The binder covers a mostly helical patch on an archaeal protein of the ribosomal eL8/eL30/eS12/Gadd45 family. Leucines from two helices form a hydrophobic centre, bordered by charged side chains and exposed loop backbone. All structures and outcomes here are model predictions, and experiments might show something different.

The target: MVAITTVIKDKKKLVFGKAETLRILKEGKLAEVFLTTNLNDKESYKRLAALTDTKVNVIKQTNDELGALCRKPYAISIIGLKK

The starting nanobody, our first baseline: QVQLQESGGGLVQAGGSLRLSCAASGSTSGISIMGWYRQAPGKEREFVAGIFSNGRTNYADSVKGRFTISRDNAKNTVYLQMNSLKPEDTAVYYCAVVVDTSDSDSDSDPGFTIYWGQGTQVTVSS

A model of the two together, with the target as the first chain:
């Protein structure tokens, strides 16, 4: 399990937010996706990620906490790490 | 609403080949990814292969070099050519199709739906 605090240090491979992360996930260009603890229906995202050979990590942070960690003025439910 | 019809499963000797097919019908606009999973008795369902609308493919390490996934976008059909089959490939194989549904940013709506086939048995005898 990769710590989210380590992942966010390398910003040039990061994708922020549900819509953009899902778009790139569906292109098969993500190595990993990180799901917040309060994201609904995590199982759907896990199955989608498996079809795209993408590792899934469920983190302890809520969407509000992840947004704060990424220094954004909004909540972030999902982030992705590009290949 | 997408309906999936799988075919091509069966019994085959080790070293043999099978070709699985899965045709999608119904509301097929928005199909982005088609793929295959398998489930052996007493095990969790595992990823086998996926193919994107742009033709890019992904394979589980256990099947690379032996299995080939392909799709016919005009027929909304995905295929799995399985060569050099081994007894450990014995499983029920499930077709999966991902359909994009909406552009909602709500955390309660994932923006896609995954449809599953009923499964087709593949048995590889030694």
């Amino acid at each position: 399990m990769v710590a989210i605090t380590t992942v966010i240090k390398d910003k040039k491979k990061l994708v922020f937010g549900k819509a953009e992360t899902l778009r790139i996930l569906k292109e098969g260009k993500l190595a990993e996706v990180f799901l917040t603890t309060n994201l609904n229906d995590k199982e759907s995202y896990k199955r989608l990620a498996a079809l795209t050979d993408t590792k899934v990590n469920v983190i302890k942070q809520t969407n509000d906490e992840l947004g704060a960690l990424c220094r954004k003025p909004y909540a972030i439910s999902i982030i992705g790490l590009k290949k | 609403q997408v309906q999936l019809q799988e075919s091509g499963g069966g019994l085959v000797q080790a070293g043999g080949s099978l070709r699985l097919s899965c045709a999608a019908s119904g509301s097929t606009s928005g199909i982005s990814i088609m793929g295959w999973y398998r489930q052996a008795p007493g095990k969790e369902r595992e990823f086998v292969a996926g193919i994107f609308s742009n033709g890019r493919t992904n394979y589980a390490d256990s099947v690379k070099g032996r299995f080939t996934i392909s799709r016919d976008n005009a027929k909304n059909t995905v295929y799995l050519q399985m060569n050099s089959l081994k007894p450990e490939d014995t499983a029920v194989y499930y077709c999966a199709v991902v359909v994009d549904t909406s552009d909602s940013d709500s955390d309660s709506d994932p923006g896609f739906t995954i449809y599953w086939g009923q499964g087709t048995q593949v048995t590889v005898s030694s």

Both chains are numbered sequentially, with no antibody numbering scheme. The nanobody's CDR3 lies over target Leu22, Tyr45 and Leu48, its framework and CDR1 meet target Leu51, and CDR2 reaches the stretch from target Lys26 to Gly28. Every change is made in the binder.

## Candidate 1: S106A, F112S, I114A

Binder Ser106 makes a backbone hydrogen bond to target Lys18. Binder Phe112 rests against target Leu22, Ser44, Tyr45 and Leu48, and binder Ile114 also meets that leucine. This variant is predicted to bind more weakly than the baseline. It has no reliable pose; lost hydrophobic bulk is a plausible cause, though no single change can be blamed.

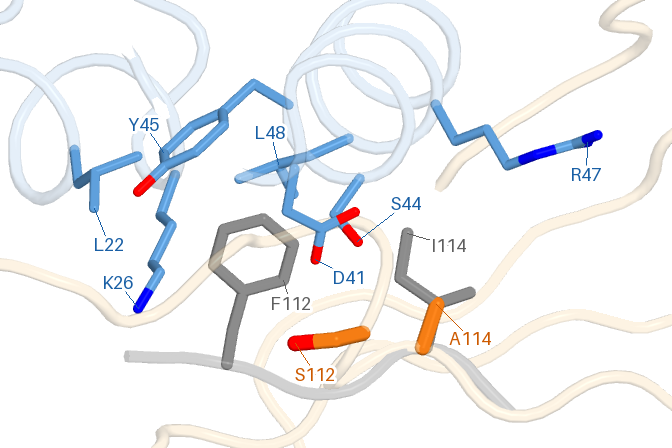
F112S and I114A, laid onto the baseline pose near target Leu22, Tyr45 and Leu48, with old side chains gray, new ones orange and target residues blue. Throughout, dashed lines are the polar contacts of just the one model drawn; the description keeps to bonds found in a majority of the models.

## Candidate 2: I33V

Binder Ile33, in CDR1, touches target Lys26 and Leu51. With valine here, the binder is modelled as on par with the baseline, which stays. Both contacts survive, and binder Asn54 gains a hydrogen bond to the backbone of target Glu27. The shorter branched side chain seems sufficient.

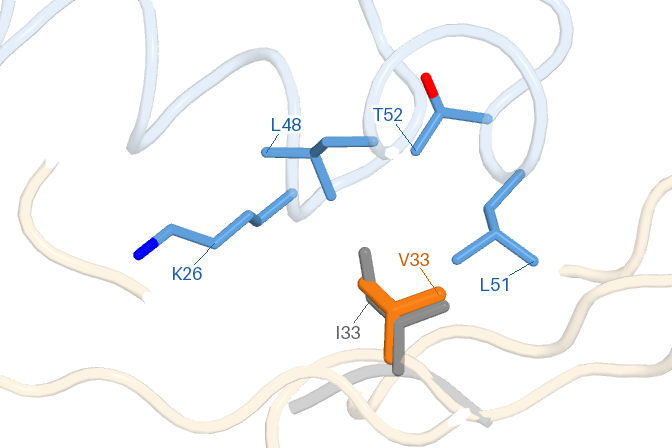
I33V beside target Lys26, Leu48, Leu51 and Thr52.

## Candidate 3: S104G

Binder Ser104, in CDR3, has no lasting contact with the target. Should S104G be adopted, the target is predicted to be held equally tightly. The glycine only grazes target Lys18, so there is probably little to gain or lose.

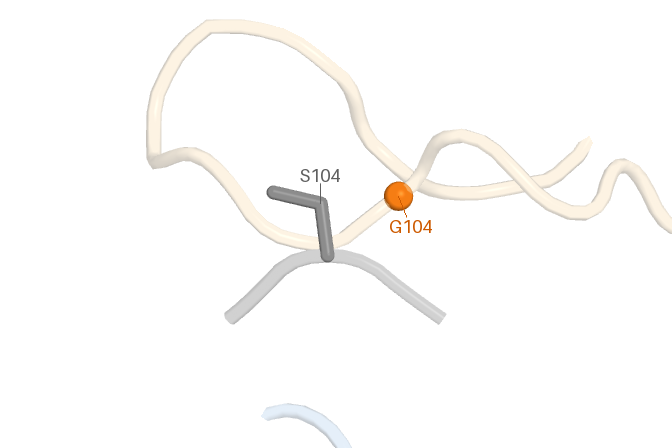
S104G, with no target residue near enough to draw.

## Candidate 4: D100G

Binder Asp100 lies against target Lys26 and forms a salt bridge with it. D100G tends to leave predicted binding alone, even though glycine hardly reaches the lysine. Exposed salt bridges often contribute little because water competes for both charges, which may be the case here.

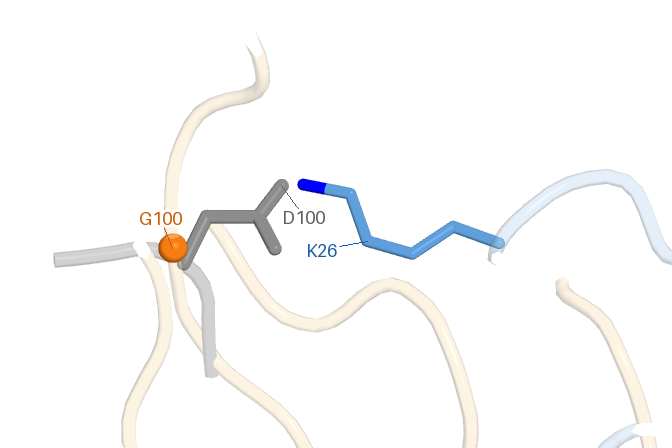
D100G beside target Lys26.

## Candidate 5: S108N

Binder Ser108 is another CDR3 residue without a steady partner. The S108N variant is expected to bind on par with the baseline. The asparagine hydrogen-bonds to target Asn40, but this may merely replace a bond to water.

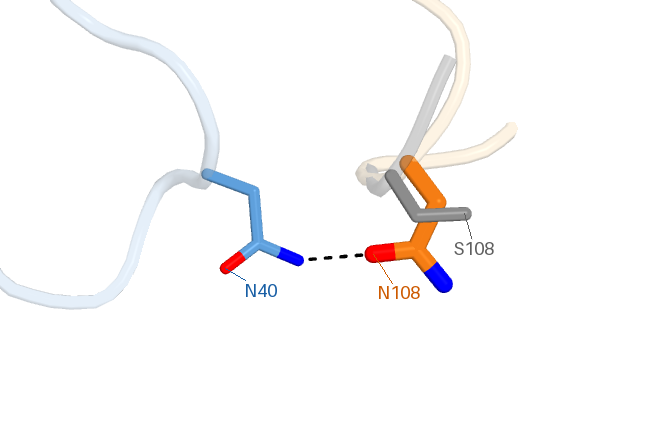
S108N beside target Asn40.

## Candidate 6: N58D, V98I, F112Y

Binder Asn58 touches target Asp53, binder Val98 meets target Leu48, and binder Phe112 sits between the helices. Together, these changes are predicted to make a poorer binder than the baseline. Its placement is uncertain. Charge repulsion from target Asp53 or crowding around target Leu48 could each contribute.

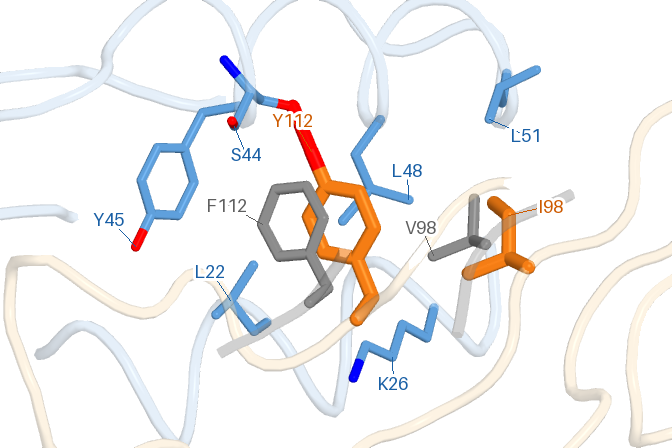
F112Y and V98I near target Leu22, Ser44, Tyr45, Leu48 and Leu51.

## Candidate 7: S32G, A96K, P110W

Binder Ser32 brushes target Lys26, binder Ala96 has no regular partner, and binder Pro110 leans on target Tyr45. With all three changes, the target is expected to be held more weakly. No dependable pose emerges, so contacts cannot explain the loss, although the large lysine and tryptophan might disturb CDR3.

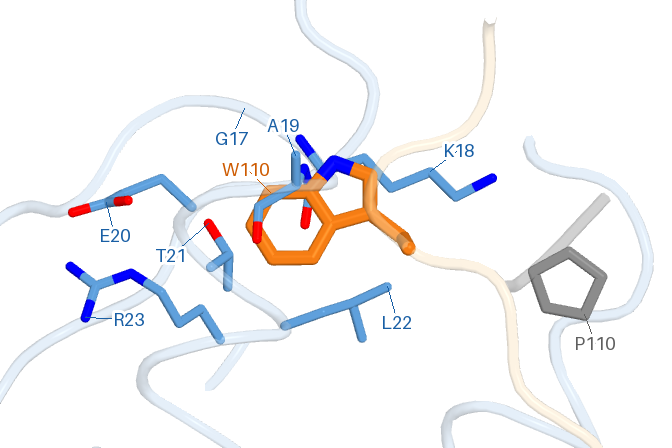
P110W, laid onto the baseline pose beside the target stretch from Gly17 to Arg23.

## Candidate 8: I33T, R56L, P110R

Binder Ile33 contacts target Lys26 and Leu51, and binder Pro110 contacts target Tyr45. Binder Arg56 lies against target Gly28 and hydrogen-bonds to its backbone, near the like charge of target Lys83. This combination tends to worsen predicted binding and leaves the pose unresolved. Two nonpolar residues turn polar and a hydrogen-bond donor disappears, and any of these could matter.

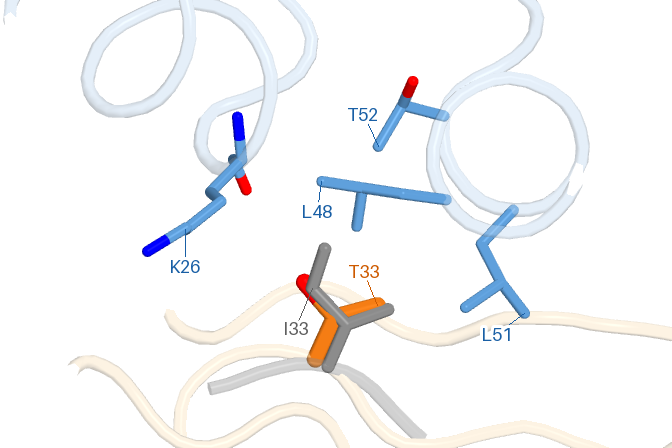
I33T beside target Lys26, Leu48, Leu51 and Thr52.

## Candidate 9: F52L

Binder Phe52, in CDR2, presses against target Lys26, Glu27, Gly28 and Thr52. The F52L variant is predicted to bind far more strongly, and it becomes the baseline.

The leucine keeps only target Glu27 and Thr52, while binder Ile33 now reaches that threonine and binder Asn54 hydrogen-bonds to the glutamate's backbone. A smaller side chain may let the neighbouring loops settle closer. The hydrogen bond alone is an unlikely explanation, since it also appears with I33V to no benefit.

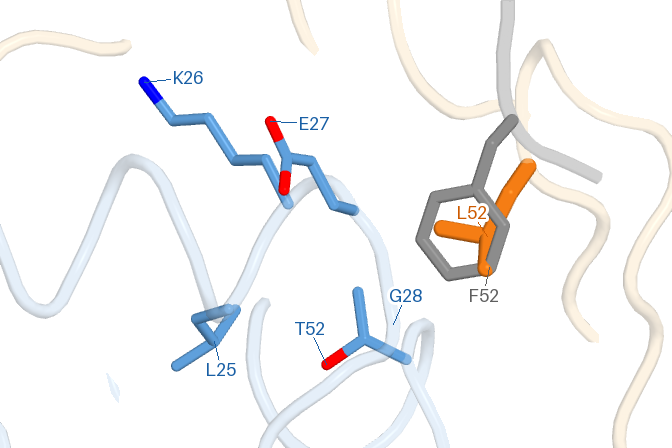
F52L beside target Lys26, Glu27, Gly28 and Thr52.

## Candidate 10: I33Y, N58T, P110D

In this baseline, binder Ile33 meets target Lys26, Leu51 and Thr52. Binder Asn58 hydrogen-bonds to the backbone of target Ala50 and touches target Asp53, while binder Pro110 rests on target Tyr45. The computed result is a far poorer binder, without a trustworthy pose. Tyrosine may be too bulky, threonine too short or aspartate too polar; the effects cannot be separated.

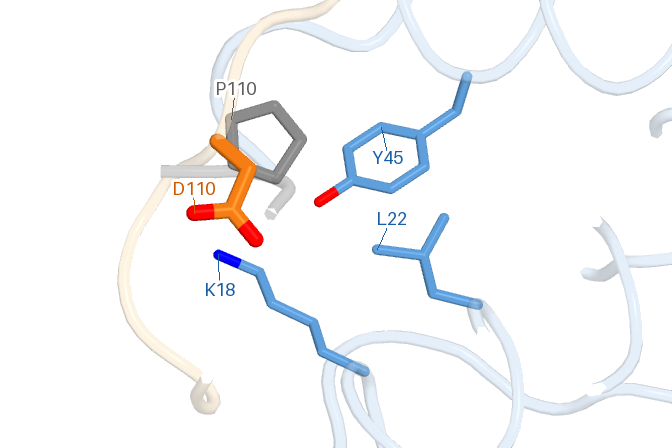
P110D near target Lys18, Leu22 and Tyr45.

## Candidate 11: G35P

Binder Gly35, at the end of CDR1, only skims target Leu51. Should G35P be adopted, the predicted hold on the target becomes much weaker.

Proline does pack against the leucine, and binder Ser53 gains hydrogen bonds to the backbone of target Lys26. However, binder Ile33 leaves target Thr52, binder Tyr37 stops packing on target Arg47, and binder Arg56 loses its bond to target Gly28. The rigid ring probably distorts the strand and shifts the binding face.

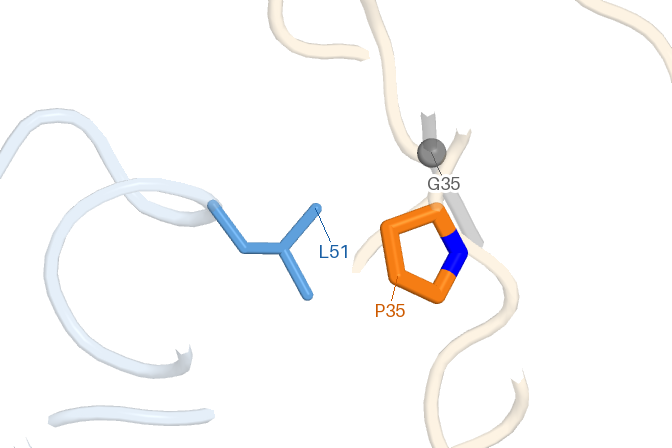
G35P beside target Leu51.

## Candidate 12: D100E, D107G, D109S

Binder Asp100 pairs with target Lys26, while binder Asp107 and Asp109 make backbone hydrogen bonds to target Lys18. These changes tend to leave computed binding where it is, so the baseline stays. Glutamate preserves the salt bridge, and the other two positions lose their contacts, suggesting that the bonds to target Lys18 are dispensable.

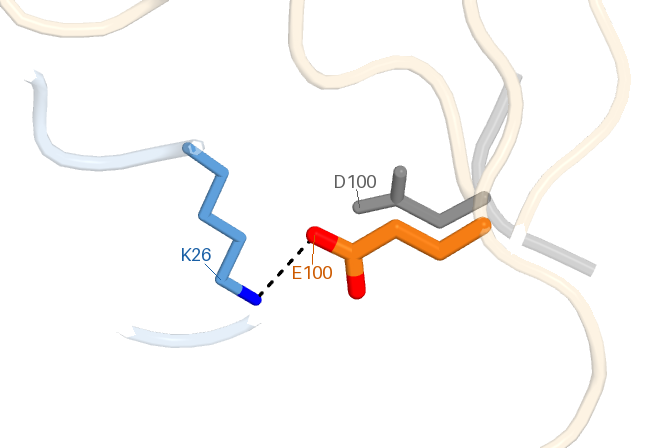
D100E beside target Lys26.

## Candidate 13: G30S, I33V, D109G

Binder Gly30 has no stable contact, binder Ile33 touches target Lys26, Leu51 and Thr52, and binder Asp109 bonds through its backbone to target Lys18. This variant is expected to match the baseline in binding. The serine stays free, the glycine scarcely meets target Lys18, and the valine trades target Lys26 for Leu48. Valine again appears to preserve the hydrophobic packing.

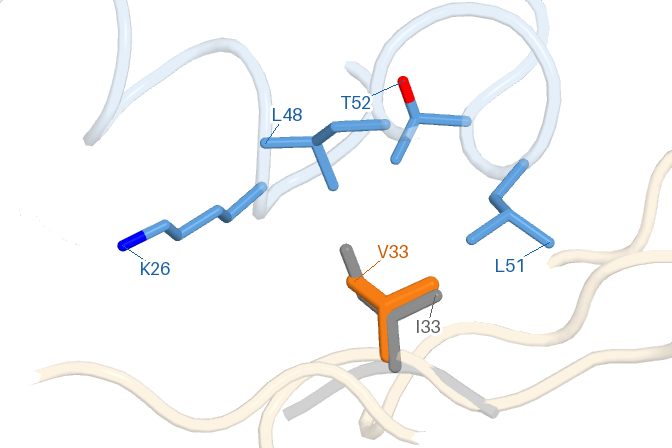
I33V among target Lys26, Leu48, Leu51 and Thr52.

## Candidate 14: N58Q

Binder Asn58 sits against target Asp53 and hydrogen-bonds to the backbone of target Ala50. N58Q is predicted to give a poorer binder than the baseline. Glutamine touches target Thr52 and Asp53 but misses the hydrogen bond. Binder Ile33 also loses target Thr52, though binder Ile114 gains target Arg47. The extra methylene probably carries the amide past its partner.

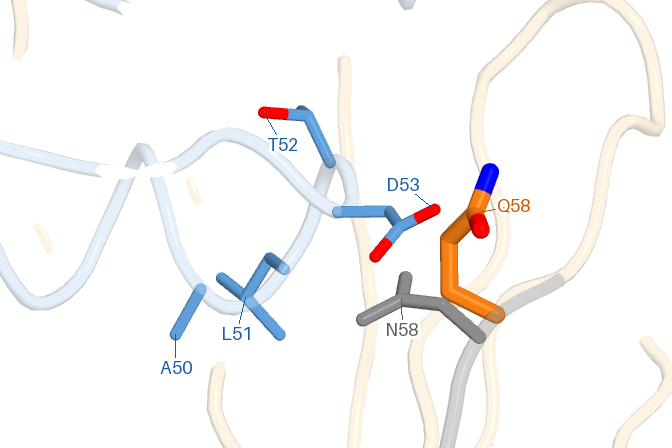
N58Q beside the target stretch from Ala50 to Asp53.

## Candidate 15: I33S

Binder Ile33 fills the space between target Lys26, Leu51 and Thr52. With serine in its place, the target is predicted to be held far more weakly. Only a faint contact with target Leu51 remains. Unlike valine, serine seems too small and polar to cover this surface.

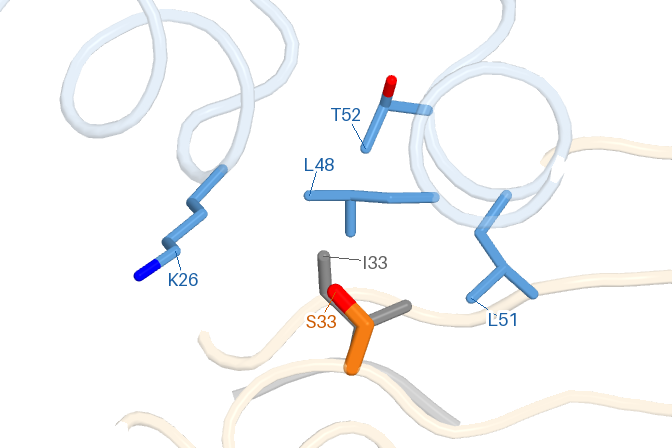
I33S near target Lys26, Leu48, Leu51 and Thr52.

## Candidate 16: G30N, S104G, D109P

Binder Gly30 and Ser104 have no consistent partners, and binder Asp109 makes its backbone bond to target Lys18. This set tends to improve predicted binding, and all three changes join F52L in the baseline.

None of the new residues holds a steady contact, but binder Pro110 moves from target Tyr45 to Ala19. Adjacent prolines may stiffen CDR3 in a useful shape. That remains a guess, since only S104G has been tried alone, with no clear effect on an earlier baseline.

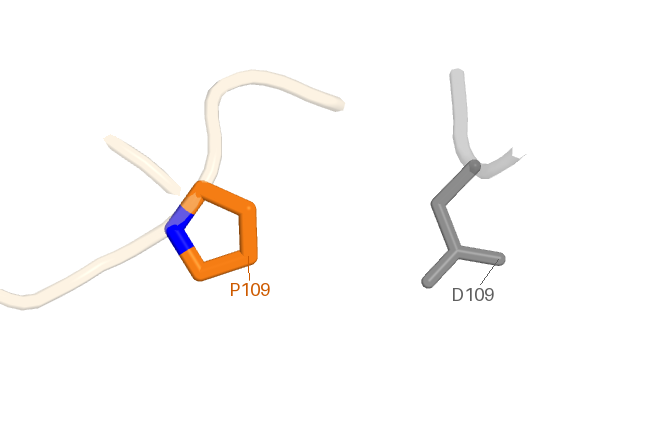
D109P, with the previous binder laid onto the new pose and no target residue near enough to draw.

## Candidate 17: R56W, D100G, I114Y

Binder Arg56 bonds to the backbone of target Gly28, binder Asp100 pairs with target Lys26, and binder Ile114 lightly brushes target Ser44, Arg47 and Leu48. This variant is expected to bind much more weakly than the baseline. It cannot be placed with confidence. Because D100G alone was tolerated earlier, suspicion falls on the bulky aromatics, without singling out either.

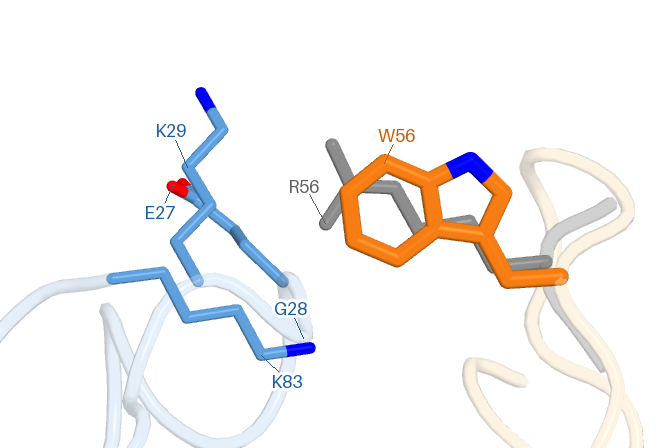
R56W near target Glu27, Gly28, Lys29 and Lys83.

## Candidate 18: N54A, F112R, I114L

Binder Asn54 bonds to the backbone of target Glu27, binder Phe112 covers target Leu22, Ser44, Tyr45 and Leu48, and binder Ile114 sits loosely alongside. This variant is modelled as a far poorer binder than the baseline, with no settled pose. Putting a charge among the leucines may be costly, as may losing the hydrogen bond.

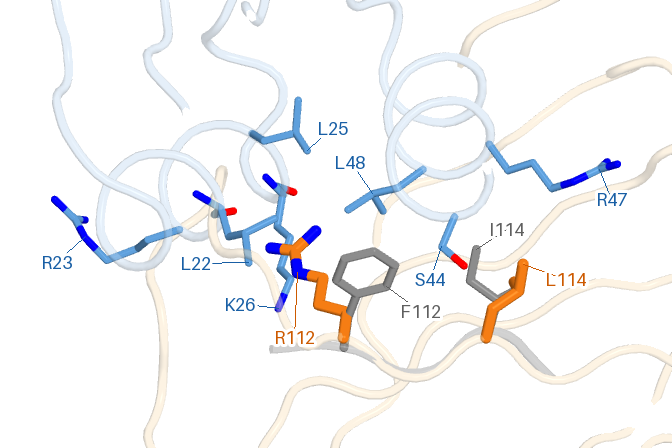
F112R and I114L, laid onto the baseline pose near target Leu22, Lys26, Ser44, Arg47 and Leu48.

## Candidate 19: F112Y

Binder Phe112 nestles among target Leu22, Ser44, Tyr45 and Leu48, and tyrosine adds only a hydroxyl. Should F112Y be adopted, the target is expected to be held far more weakly.

The ring keeps both leucines and gains a hydrogen bond to target Ser44, but no longer packs against that serine or target Tyr45. Binder Asn54 loses its bond to target Glu27, and binder Pro110 leaves target Ala19. Accommodating the hydroxyl probably displaces the ring and its surroundings.

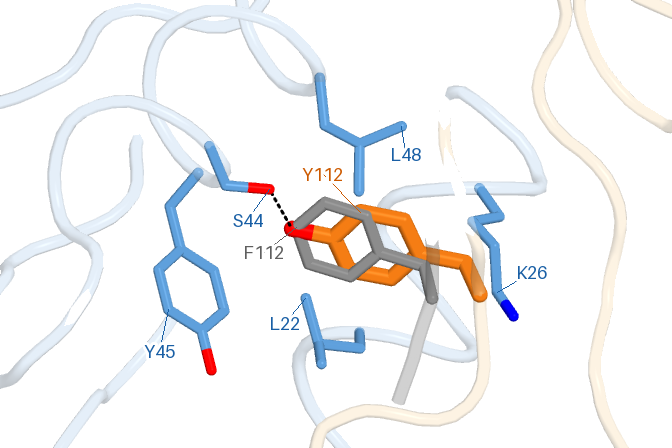
F112Y among target Leu22, Lys26, Ser44, Tyr45 and Leu48.

## What this target wants

The best design carries G30N, F52L, S104G and D109P. It is predicted to bind far better than the starting nanobody, with moderate confidence in the modelled interface.

Its sequence: QVQLQESGGGLVQAGGSLRLSCAASGSTSNISIMGWYRQAPGKEREFVAGILSNGRTNYADSVKGRFTISRDNAKNTVYLQMNSLKPEDTAVYYCAVVVDTSDGDSDSPPGFTIYWGQGTQVTVSS

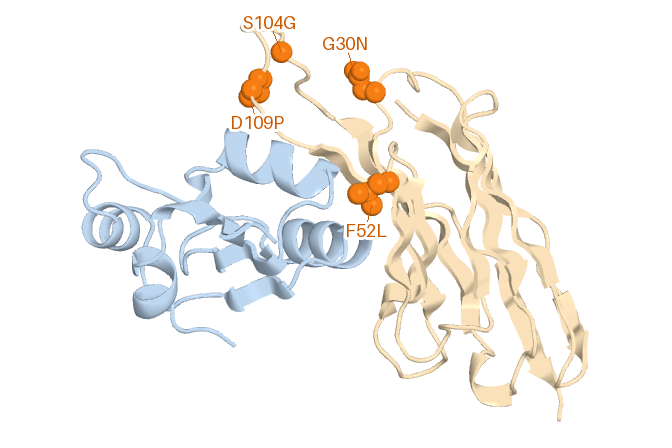
The whole final complex, with the target pale blue, the binder pale orange and side chains that differ from the start as orange spheres.

The predictions favor closely fitted, nonpolar side chains over the target's leucines. In the binder, that means phenylalanine at 112 against target Leu22 and Leu48, isoleucine or valine at 33 against target Leu51, and leucine rather than phenylalanine at 52 against target Glu27 and Thr52. Binder Tyr37, Phe47, Val98 and Trp116 complete the modelled packing, although none is tested alone.

At the rim, the predictions favor polar groups that reach the target's backbone. Asparagine suits binder position 58, where it bonds to target Ala50. Binder Asn54 and Arg56 make similar bonds to target Glu27 and Gly28, but their individual worth is unproven. The salt bridge from binder Asp100 appears optional, and the CDR3 stretch from 104 to 109 tolerates several changes, with Pro109 part of a favorable combination.

The binder changes to avoid, on these predictions, are serine at 33, proline at 35, glutamine at 58 and tyrosine at 112. The last three each add a contact while losing others, so judge a change by the fit of the whole interface.